Biochemist: The target is the C-terminal domain-containing protein of trafficking protein particle complex subunit 11, from a tetrapod: MVESIPLHIKADLPSFGRVRESLPVKYHLQNKTGLVQDIEIAVEPSDAFMFSGLKQIRLQILPGTEQEMLYNFYPLMAGYQPLPSLNINLLRFPNYTSHMLKRFLPTHIFVKPQGRRVDEDSIEAA

The starting binder is a nanobody: DVQLVESGGGLVQPGGSLRLSCAASESLSNFPLMAWYRQGPGEQRELVAVINLEGYTKYADSVKGRFTISRDNAKNMVYLLMSNLRPEDTAVYYCNRLDRGPWGQGTQVTVSS

The predicted pose of the binder on its target:
């Protein structure tokens, strides 16, 4: 008999960030069980990033389905920086730790310095 | 373009308090991230505090425990409550979006005995 992890999570994100430019991170949460999953998610702080969105949310994911969750992170410091992470609590499976659920997620990203303000003749208005 | 007008600065003694205000010309619900910056004499502008639309805040280490950022979306106001002020807090304070944008005139805070 083999049991699989009840929630599979992965992240789609750019290969690098830039100071004070939006870094979109899309999380894909897949319920691998035949039960509705009731999930609490909290954003764990990183000194290197601010974010838009709720610090804590609660989701229900239908059996065998996938749900997307988008955060925009805003890097505050250049360099190789720890990403904000998710603290994930499976209310129906309290014995699974957040660490076990996050093992395939990236933990760090390189952040380039703030770009020079582009001149007036060709560039997207801020 | 949004206009952001800072006010509430002044001369205060060390240990004193001030509340800075930032009035926005349009709804703050359009700005997920609002921030206070400061620039001291001969220094680069530095981030002091940031607040997201949902009320989560972050602070520079130099002001943690002394400053509080808040926002009132109904009044289109952002505030910075500064307590236990020190001479090192002397600066022009600016309200801005966390993203790239034009700077206002700022409001001068001077902490001196």
């Amino acid at each position: 008999m083999v049991e699989s992890i009840p929630l599979h999570i992965k992240a789609d994100l750019p290969s690098f960030g830039r100071v004070r430019e939006s870094l979109p991170v899309k999380y894909h949460l897949q319920n691998k069980t035949g039960l509705v999953q009731d999930i609490e998610i909290a954003v764990e702080p990183s000194d290197a990033f601010m974010f838009s969105g709720l610090k804590q949310i609660r989701l229900q994911i239908l059996p065998g389905t996938e749900q997307e969750m988008l955060y925009n992170f805003y890097p505050l410091m250049a360099g190789y920086q720890p990403l904000p992470s998710l603290n994930i609590n499976l209310l129906r499976f309290p014995n699974y730790t957040s660490h076990m659920l996050k093992r395939f997620l990236p933990t760090h990203i390189f952040v380039k310095p703030q770009g020079r303000r582009v001149d007036e003749d060709s560039i997207e208005a801020a | 373009d949004v206009q952001l007008v800072e006010s509430g600065g002044g001369l205060v003694q060390p240990g004193g308090s001030l509340r800075l205000s930032c009035a926005a010309s349009e709804s703050l619900s359009n700005f997920p991230l609002m921030a206070w910056y400061r620039q001291g004499p001969g220094e680069q502008r530095e981030l002091v505090a940031v607040i997201n639309l949902e009320g989560y805040t972050k602070y520079a280490d130099s002001v943690k425990g002394r400053f509080t950022i808040s926002r009132d979306n109904a009044k289109n106001m952002v505030y910075l409550l500064m307590s236990n002020l020190r001479p090192e807090d002397t600066a022009v304070y600016y309200c801005n979006r966390l993203d790239r944008g034009p700077w206002g005139q700022g409001t001068q805070v001077t902490v001196s005995s």

Numbering is sequential along each chain, not by an antibody scheme. Where does the nanobody sit?

Structural biologist: On the target's strand residues Phe49 to Ser52 and Tyr74, and on nearby loops bearing Arg20, Asp47, Lys55 and Leu76. All structures and effects here are computational predictions about the interface, not measurements.

Biochemist: Tell me whether the nanobody gains or loses affinity with L33V in CDR1 plus N96Y and L98F in CDR3.

Structural biologist: It gains a great deal of predicted affinity and becomes the best design so far. Val33 keeps leucine's contacts with the target's Met50 and Tyr74. Tyr96 reaches the target's Arg20, which asparagine did not, and Phe98 trades Met50 for Arg20 and Tyr74 while keeping Leu76. Aromatic rings suit arginine's flat, charged end, which may explain the gain. The binder's Asp99 also picks up a hold on the target's Glu21 and Ser22, and its Arg100 no longer crowds the like-charged Arg117.

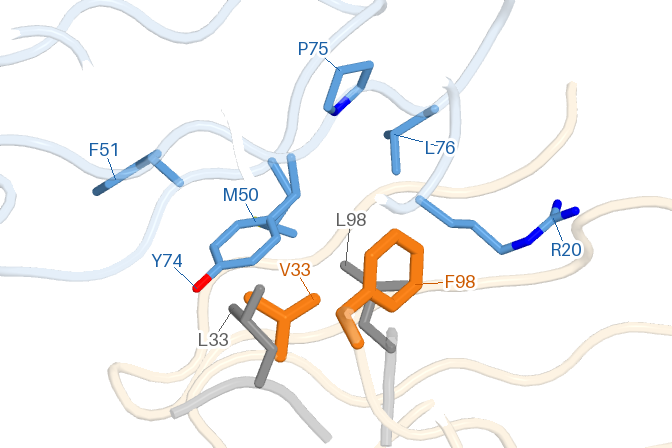
L98F and L33V near the target's Arg20, Met50, Tyr74 and Leu76, with old side chains gray, new ones orange and target residues blue. These views use one predicted model apiece and draw its polar contacts as dashes; the text follows the consensus of the predictions, so the two can differ.

Biochemist: Building on that, would Y56L in CDR2, with Y96H and F98I, disrupt binding?

Structural biologist: Yes, predicted binding is badly disrupted, with no reliable placement of the nanobody. Tyr56 lay against the target's Phe51 and Lys55, and the other two rings against Arg20. Smaller side chains may cover these too poorly.

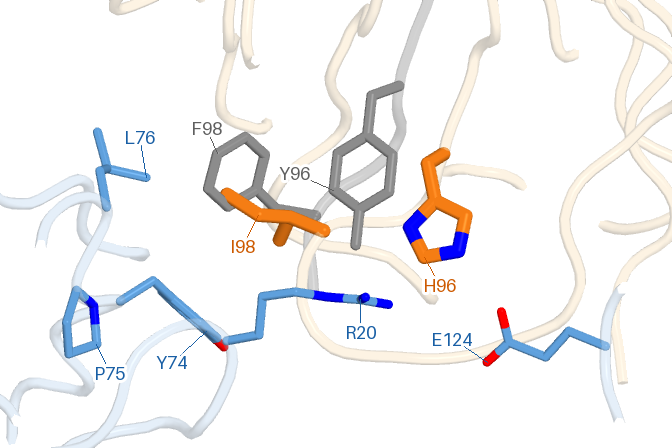
F98I and Y96H beside the target's Arg20, Tyr74 and Leu76.

Biochemist: Is N52W in CDR2, with Y96P and F98I, bad news for binding?

Structural biologist: Yes, predicted binding suffers, and the nanobody docks differently. Asn52 touched the target's Met50 and hydrogen-bonded to the Phe51 backbone; Trp52 instead occupies Phe98's former patch of Arg20, Tyr74 and Leu76. Ile98 moves to the target's Asp47 and Met77, and Pro96 has no lasting contact.

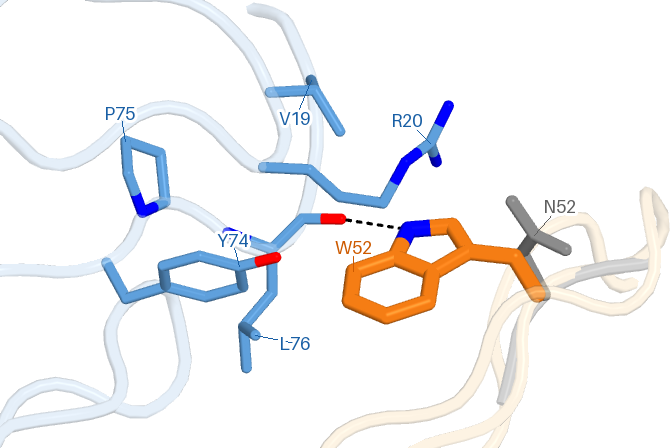
N52W near the target's Val19, Arg20, Tyr74 and Leu76, with the old binder laid onto the new pose.

Biochemist: With E54L, Y56W and T57K, all in CDR2, does the binder become less sticky?

Structural biologist: Yes, much less sticky in the model. Leu54 only grazes the target's Gly53, where glutamate rested. Trp56 keeps tyrosine's partners, position 57 stays peripheral, and the binder's Asp99 leaves the target's Tyr74. These small shifts don't explain so large a loss.

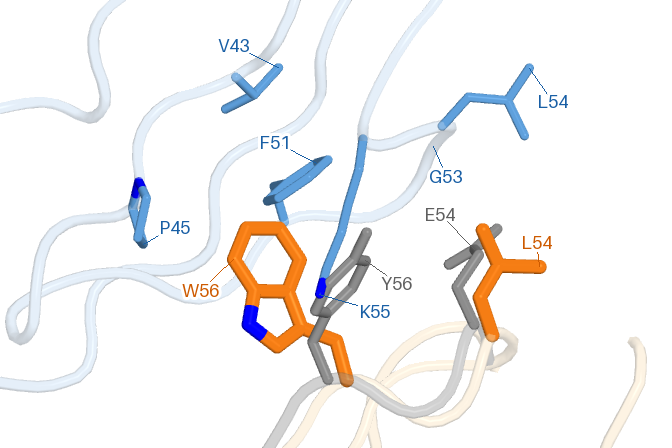
Y56W and E54L beside the target's Phe51, Gly53, Leu54 and Lys55.

Biochemist: Does the V33I, F98Y, D99R variant gain or lose affinity?

Structural biologist: It loses predicted affinity heavily. Ile33 keeps valine's contacts, and Tyr98 adds hydrogen bonds to the target's backbone at Arg20 and Pro75, though it leaves Leu76. Arg99 gives up aspartate's bonds to the target's Ser22 and merely brushes Arg20, so a long, positive side chain may fit poorly here.

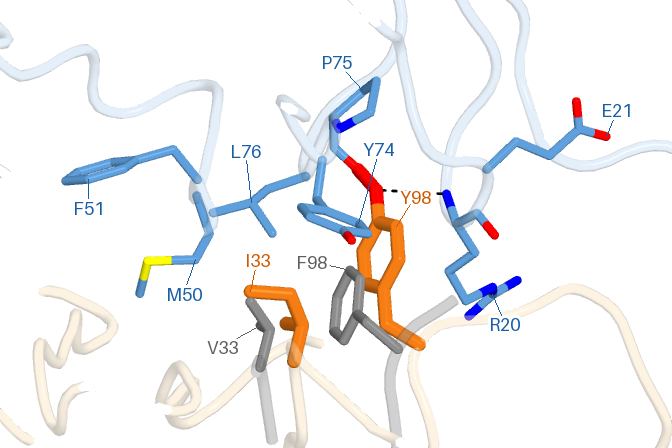
F98Y and V33I near the target's Arg20, Met50, Tyr74 and Pro75.

Biochemist: Would P32R in CDR1, with E54Q and Y96Q, disrupt binding?

Structural biologist: Yes, the predicted loss is severe, and the docking is uncertain. Pro32 sat against the target's Ser52, Glu54 against Gly53 and Tyr96 against Arg20. Losing a rigid proline, a charge or a ring could each matter.

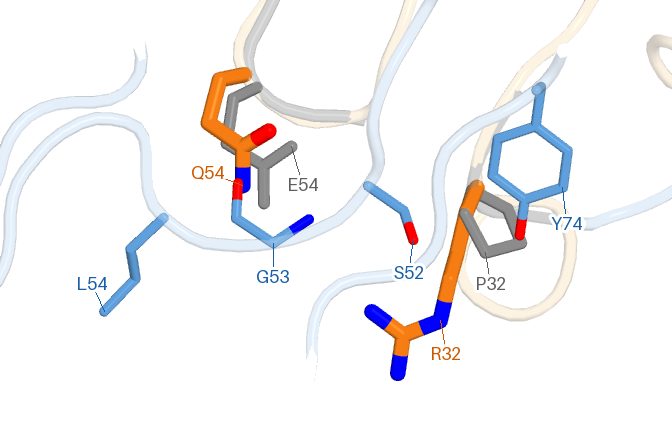
P32R and E54Q, laid onto the earlier pose, near the target's Ser52, Gly53 and Tyr74.

Biochemist: Are I51V, E54I and Y56E in CDR2 bad news?

Structural biologist: Yes, modelled binding suffers greatly. Position 51 stays marginal, and Ile54 loses the target's Gly53. Glu56 forms a salt bridge with the target's Lys55 but gives up tyrosine's packing against it and Phe51. The charge pair apparently cannot make up for what is lost.

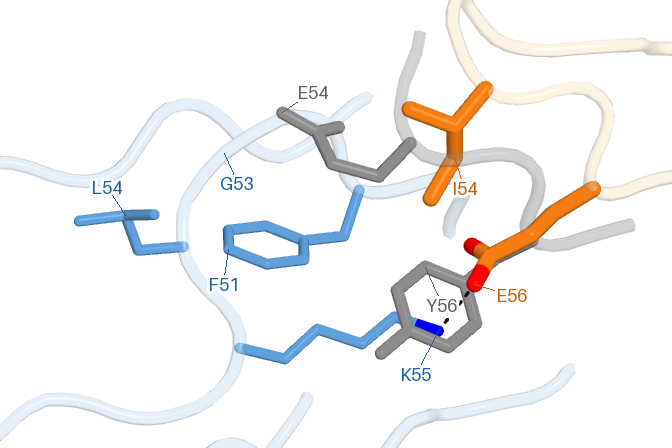
Y56E and E54I beside the target's Phe51, Gly53 and Lys55.

Biochemist: Do E54K, F98A and D99Y make it less sticky?

Structural biologist: Yes, far less by prediction, and no trustworthy complex emerges. Lys54 reverses a charge, Ala98 removes the ring that met the target's Arg20, Tyr74 and Leu76, and Tyr99 replaces the small acid that bonded to Ser22. Any could be responsible.

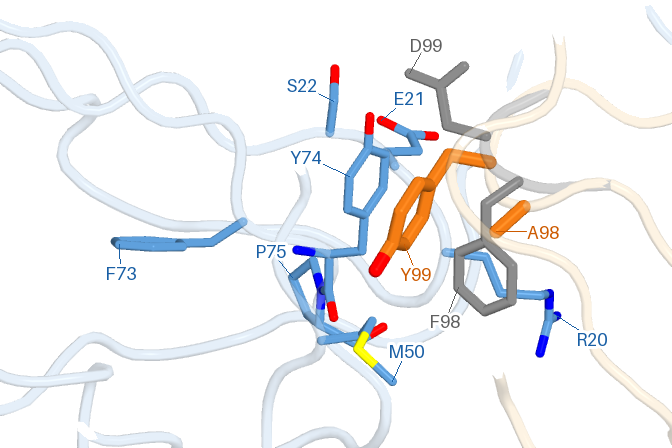
D99Y and F98A, laid onto the earlier pose, near the target's Arg20, Ser22 and Tyr74.

Biochemist: Tell me which way affinity goes with T57L, Y96W and F98M.

Structural biologist: Predicted affinity falls steeply, without a dependable pose. Thr57 hardly met the target, so I suspect the pair at its Arg20: tryptophan is bulkier than tyrosine, and methionine lacks phenylalanine's flat face.

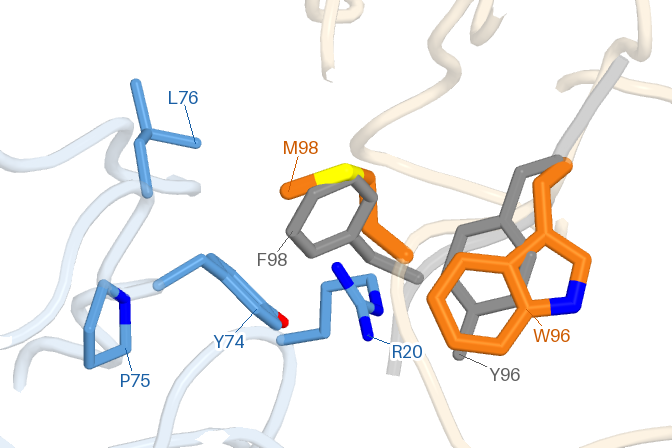
F98M and Y96W, laid onto the earlier pose, beside the target's Arg20, Tyr74 and Leu76.

Biochemist: Would I51F and K58R in CDR2, with G101N in CDR3, disrupt binding?

Structural biologist: No, they enhance predicted binding, and this becomes the best design so far. Lys58 touched the target's Met50 and bonded to the Ser46 backbone. Arg58 bonds to the backbone of Ser46, Asp47 and Phe49 and forms a salt bridge with Asp47, as suits its broad, donor-rich tip. Phe51 and Asn101 of the binder only skim the target, so arginine is the likeliest contributor, though it isn't isolated. The binder's Tyr96 also gains a hydrogen bond to the target's Gln114.

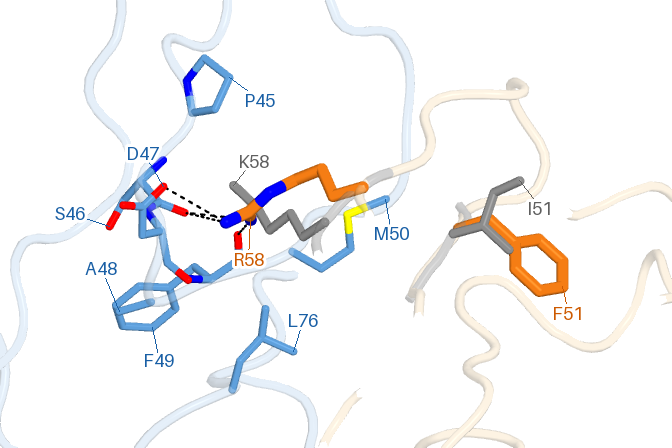
K58R and I51F near the target's Ser46, Asp47, Phe49 and Met50.

Biochemist: From that design, is R58K with Y96N and R100E bad news?

Structural biologist: Yes, predicted binding drops sharply, and the placement is doubtful. The first two restore starting residues. The binder's Arg100 had a salt bridge to the target's Glu21 and backbone bonds to Arg116 and Arg117; a glutamate might repel Glu21.

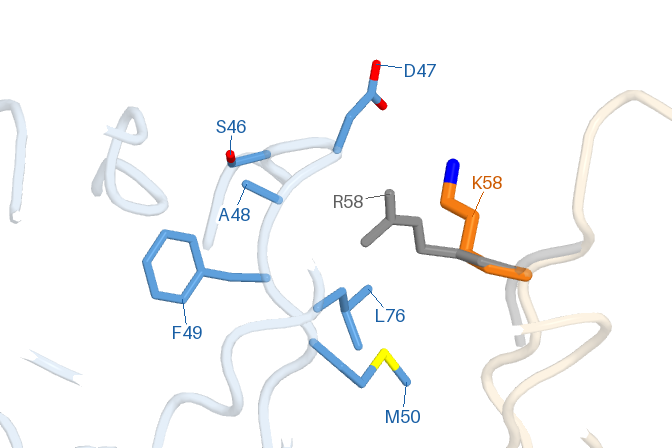
R58K, laid onto the earlier pose, beside the target's Ser46, Asp47 and Phe49.

Biochemist: Does it become less sticky with E54Y plus R100G and P102D in CDR3?

Structural biologist: Yes, it is predicted to be less sticky. Tyr54 still rests on the target's Gly53 and Leu54, but without glutamate's backbone hydrogen bond. Gly100 loses arginine's contacts, Asp102 loses proline's with the target's Arg117, and the binder's Asp99 shifts toward Tyr74. CDR3 seems to loosen its hold.

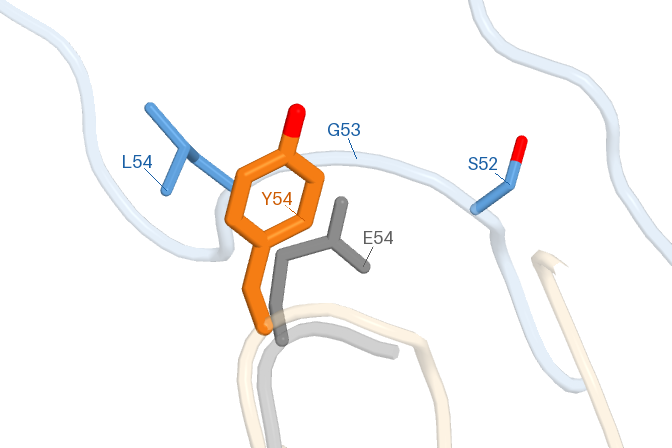
E54Y beside the target's Ser52, Gly53 and Leu54.

Biochemist: Does the P32D, N52Q, F98L variant gain or lose affinity?

Structural biologist: It loses much predicted affinity and finds no convincing position. Pro32 made only glancing contact. Gln52 may be too long for asparagine's bond to the target's Phe51 backbone, and Leu98 takes a ring away from Arg20.

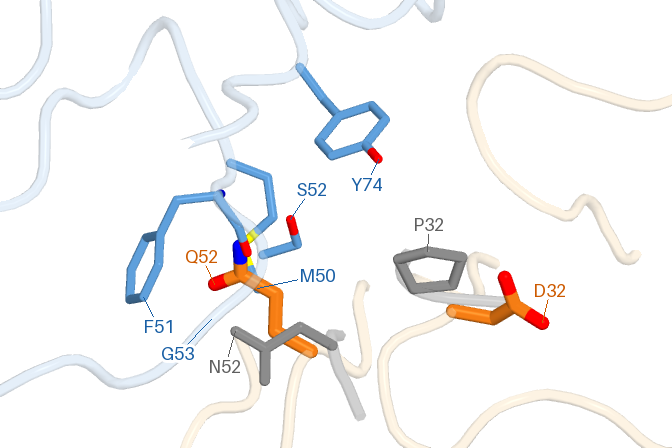
N52Q and P32D, laid onto the earlier pose, near the target's Met50, Phe51 and Ser52.

Biochemist: Would E54A, Y96H and N101L disrupt binding?

Structural biologist: Yes, strongly, in the prediction. Ala54 keeps the target's Leu54 but loses Gly53, and Leu101 stays peripheral. His96 hydrogen-bonds to the target's Arg20 instead of Gln114, while the binder's framework Tyr37 loses its own bond to Arg20 and Asp99 loses one to Ser22. The surrounding network seems to weaken.

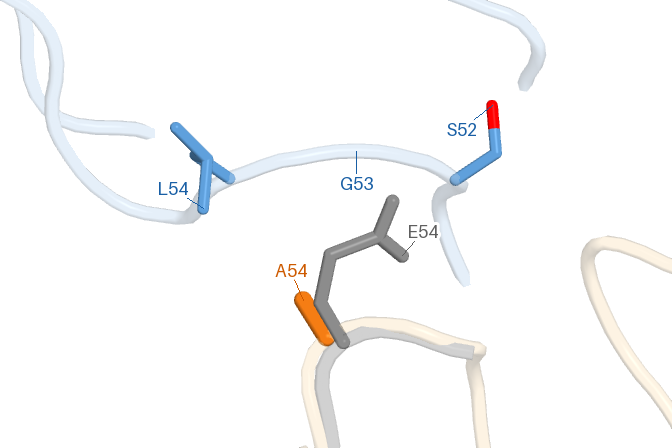
E54A beside the target's Ser52, Gly53 and Leu54.

Biochemist: Are V33L, F51I and Y56M bad news?

Structural biologist: Yes, predicted binding suffers badly. Leu33 keeps valine's partners, and position 51 had little contact to lose. Met56 retains the target's Met50 and Phe51 but not Pro45 or Lys55, suggesting that tyrosine's breadth matters.

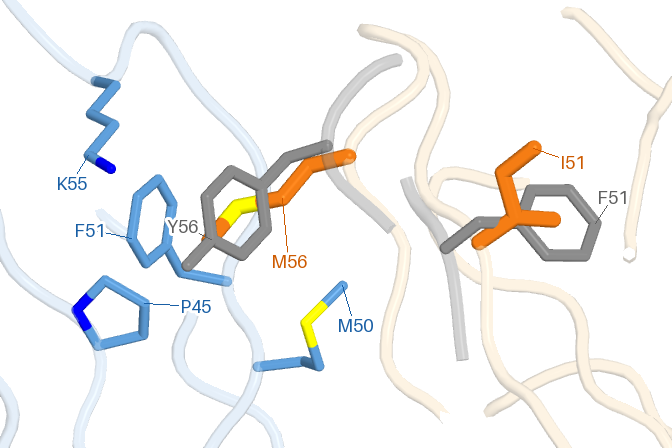
Y56M and F51I near the target's Pro45, Met50, Phe51 and Lys55.

Biochemist: With Y56F, F98W and D99S, is it less sticky?

Structural biologist: Yes, much less in the model, and the pose is unreliable. Phe56 lacks tyrosine's hydroxyl, Trp98 enlarges the ring at the target's Arg20, and Ser99 removes the carboxylate beside Ser22. Staying aromatic appears not to be enough.

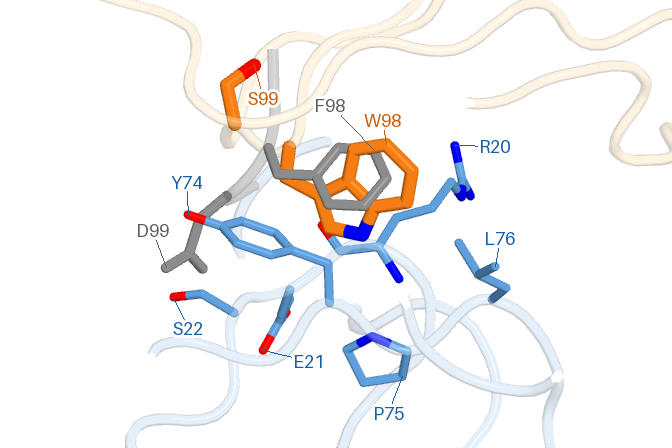
F98W and D99S, laid onto the earlier pose, near the target's Arg20, Ser22 and Tyr74.

Biochemist: Which design is best overall?

Structural biologist: The one combining L33V, N96Y and L98F with I51F, K58R and G101N. It is predicted to bind far better than the start, with a confidently modelled interface: DVQLVESGGGLVQPGGSLRLSCAASESLSNFPVMAWYRQGPGEQRELVAVFNLEGYTRYADSVKGRFTISRDNAKNMVYLLMSNLRPEDTAVYYCYRFDRNPWGQGTQVTVSS

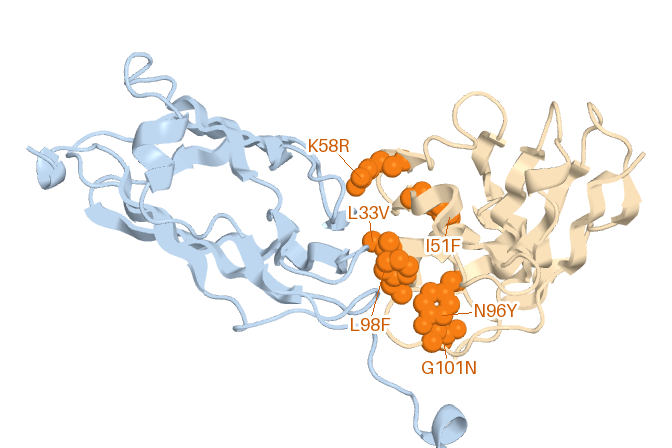
The final complex, target pale blue and binder pale orange, with side chains that differ from the start as orange spheres.

Biochemist: So what does this target want from a binder?

Structural biologist: The predictions favor aromatic rings around its Arg20, supplied by the binder's Tyr37, Tyr96 and Phe98, with Phe98 also covering Tyr74 and Leu76. They favor compact hydrophobic residues, Val33 and Val50, against the target's Met50, and Tyr56 spanning Pro45, Phe51 and Lys55.

For polar contacts, they favor the binder's Arg58 at the target's Asp47 loop, Asn52 and Glu54 bonding to the backbone of Phe51 and Gly53, Asp99 at Ser22, and Arg100 opposite Glu21.

They disfavor shrinking or enlarging the rings at binder positions 56, 96 and 98, lengthening Asn52, and removing or reversing the charges at 54, 99 and 100. Because every variant carries several mutations, these preferences are inferred from combinations.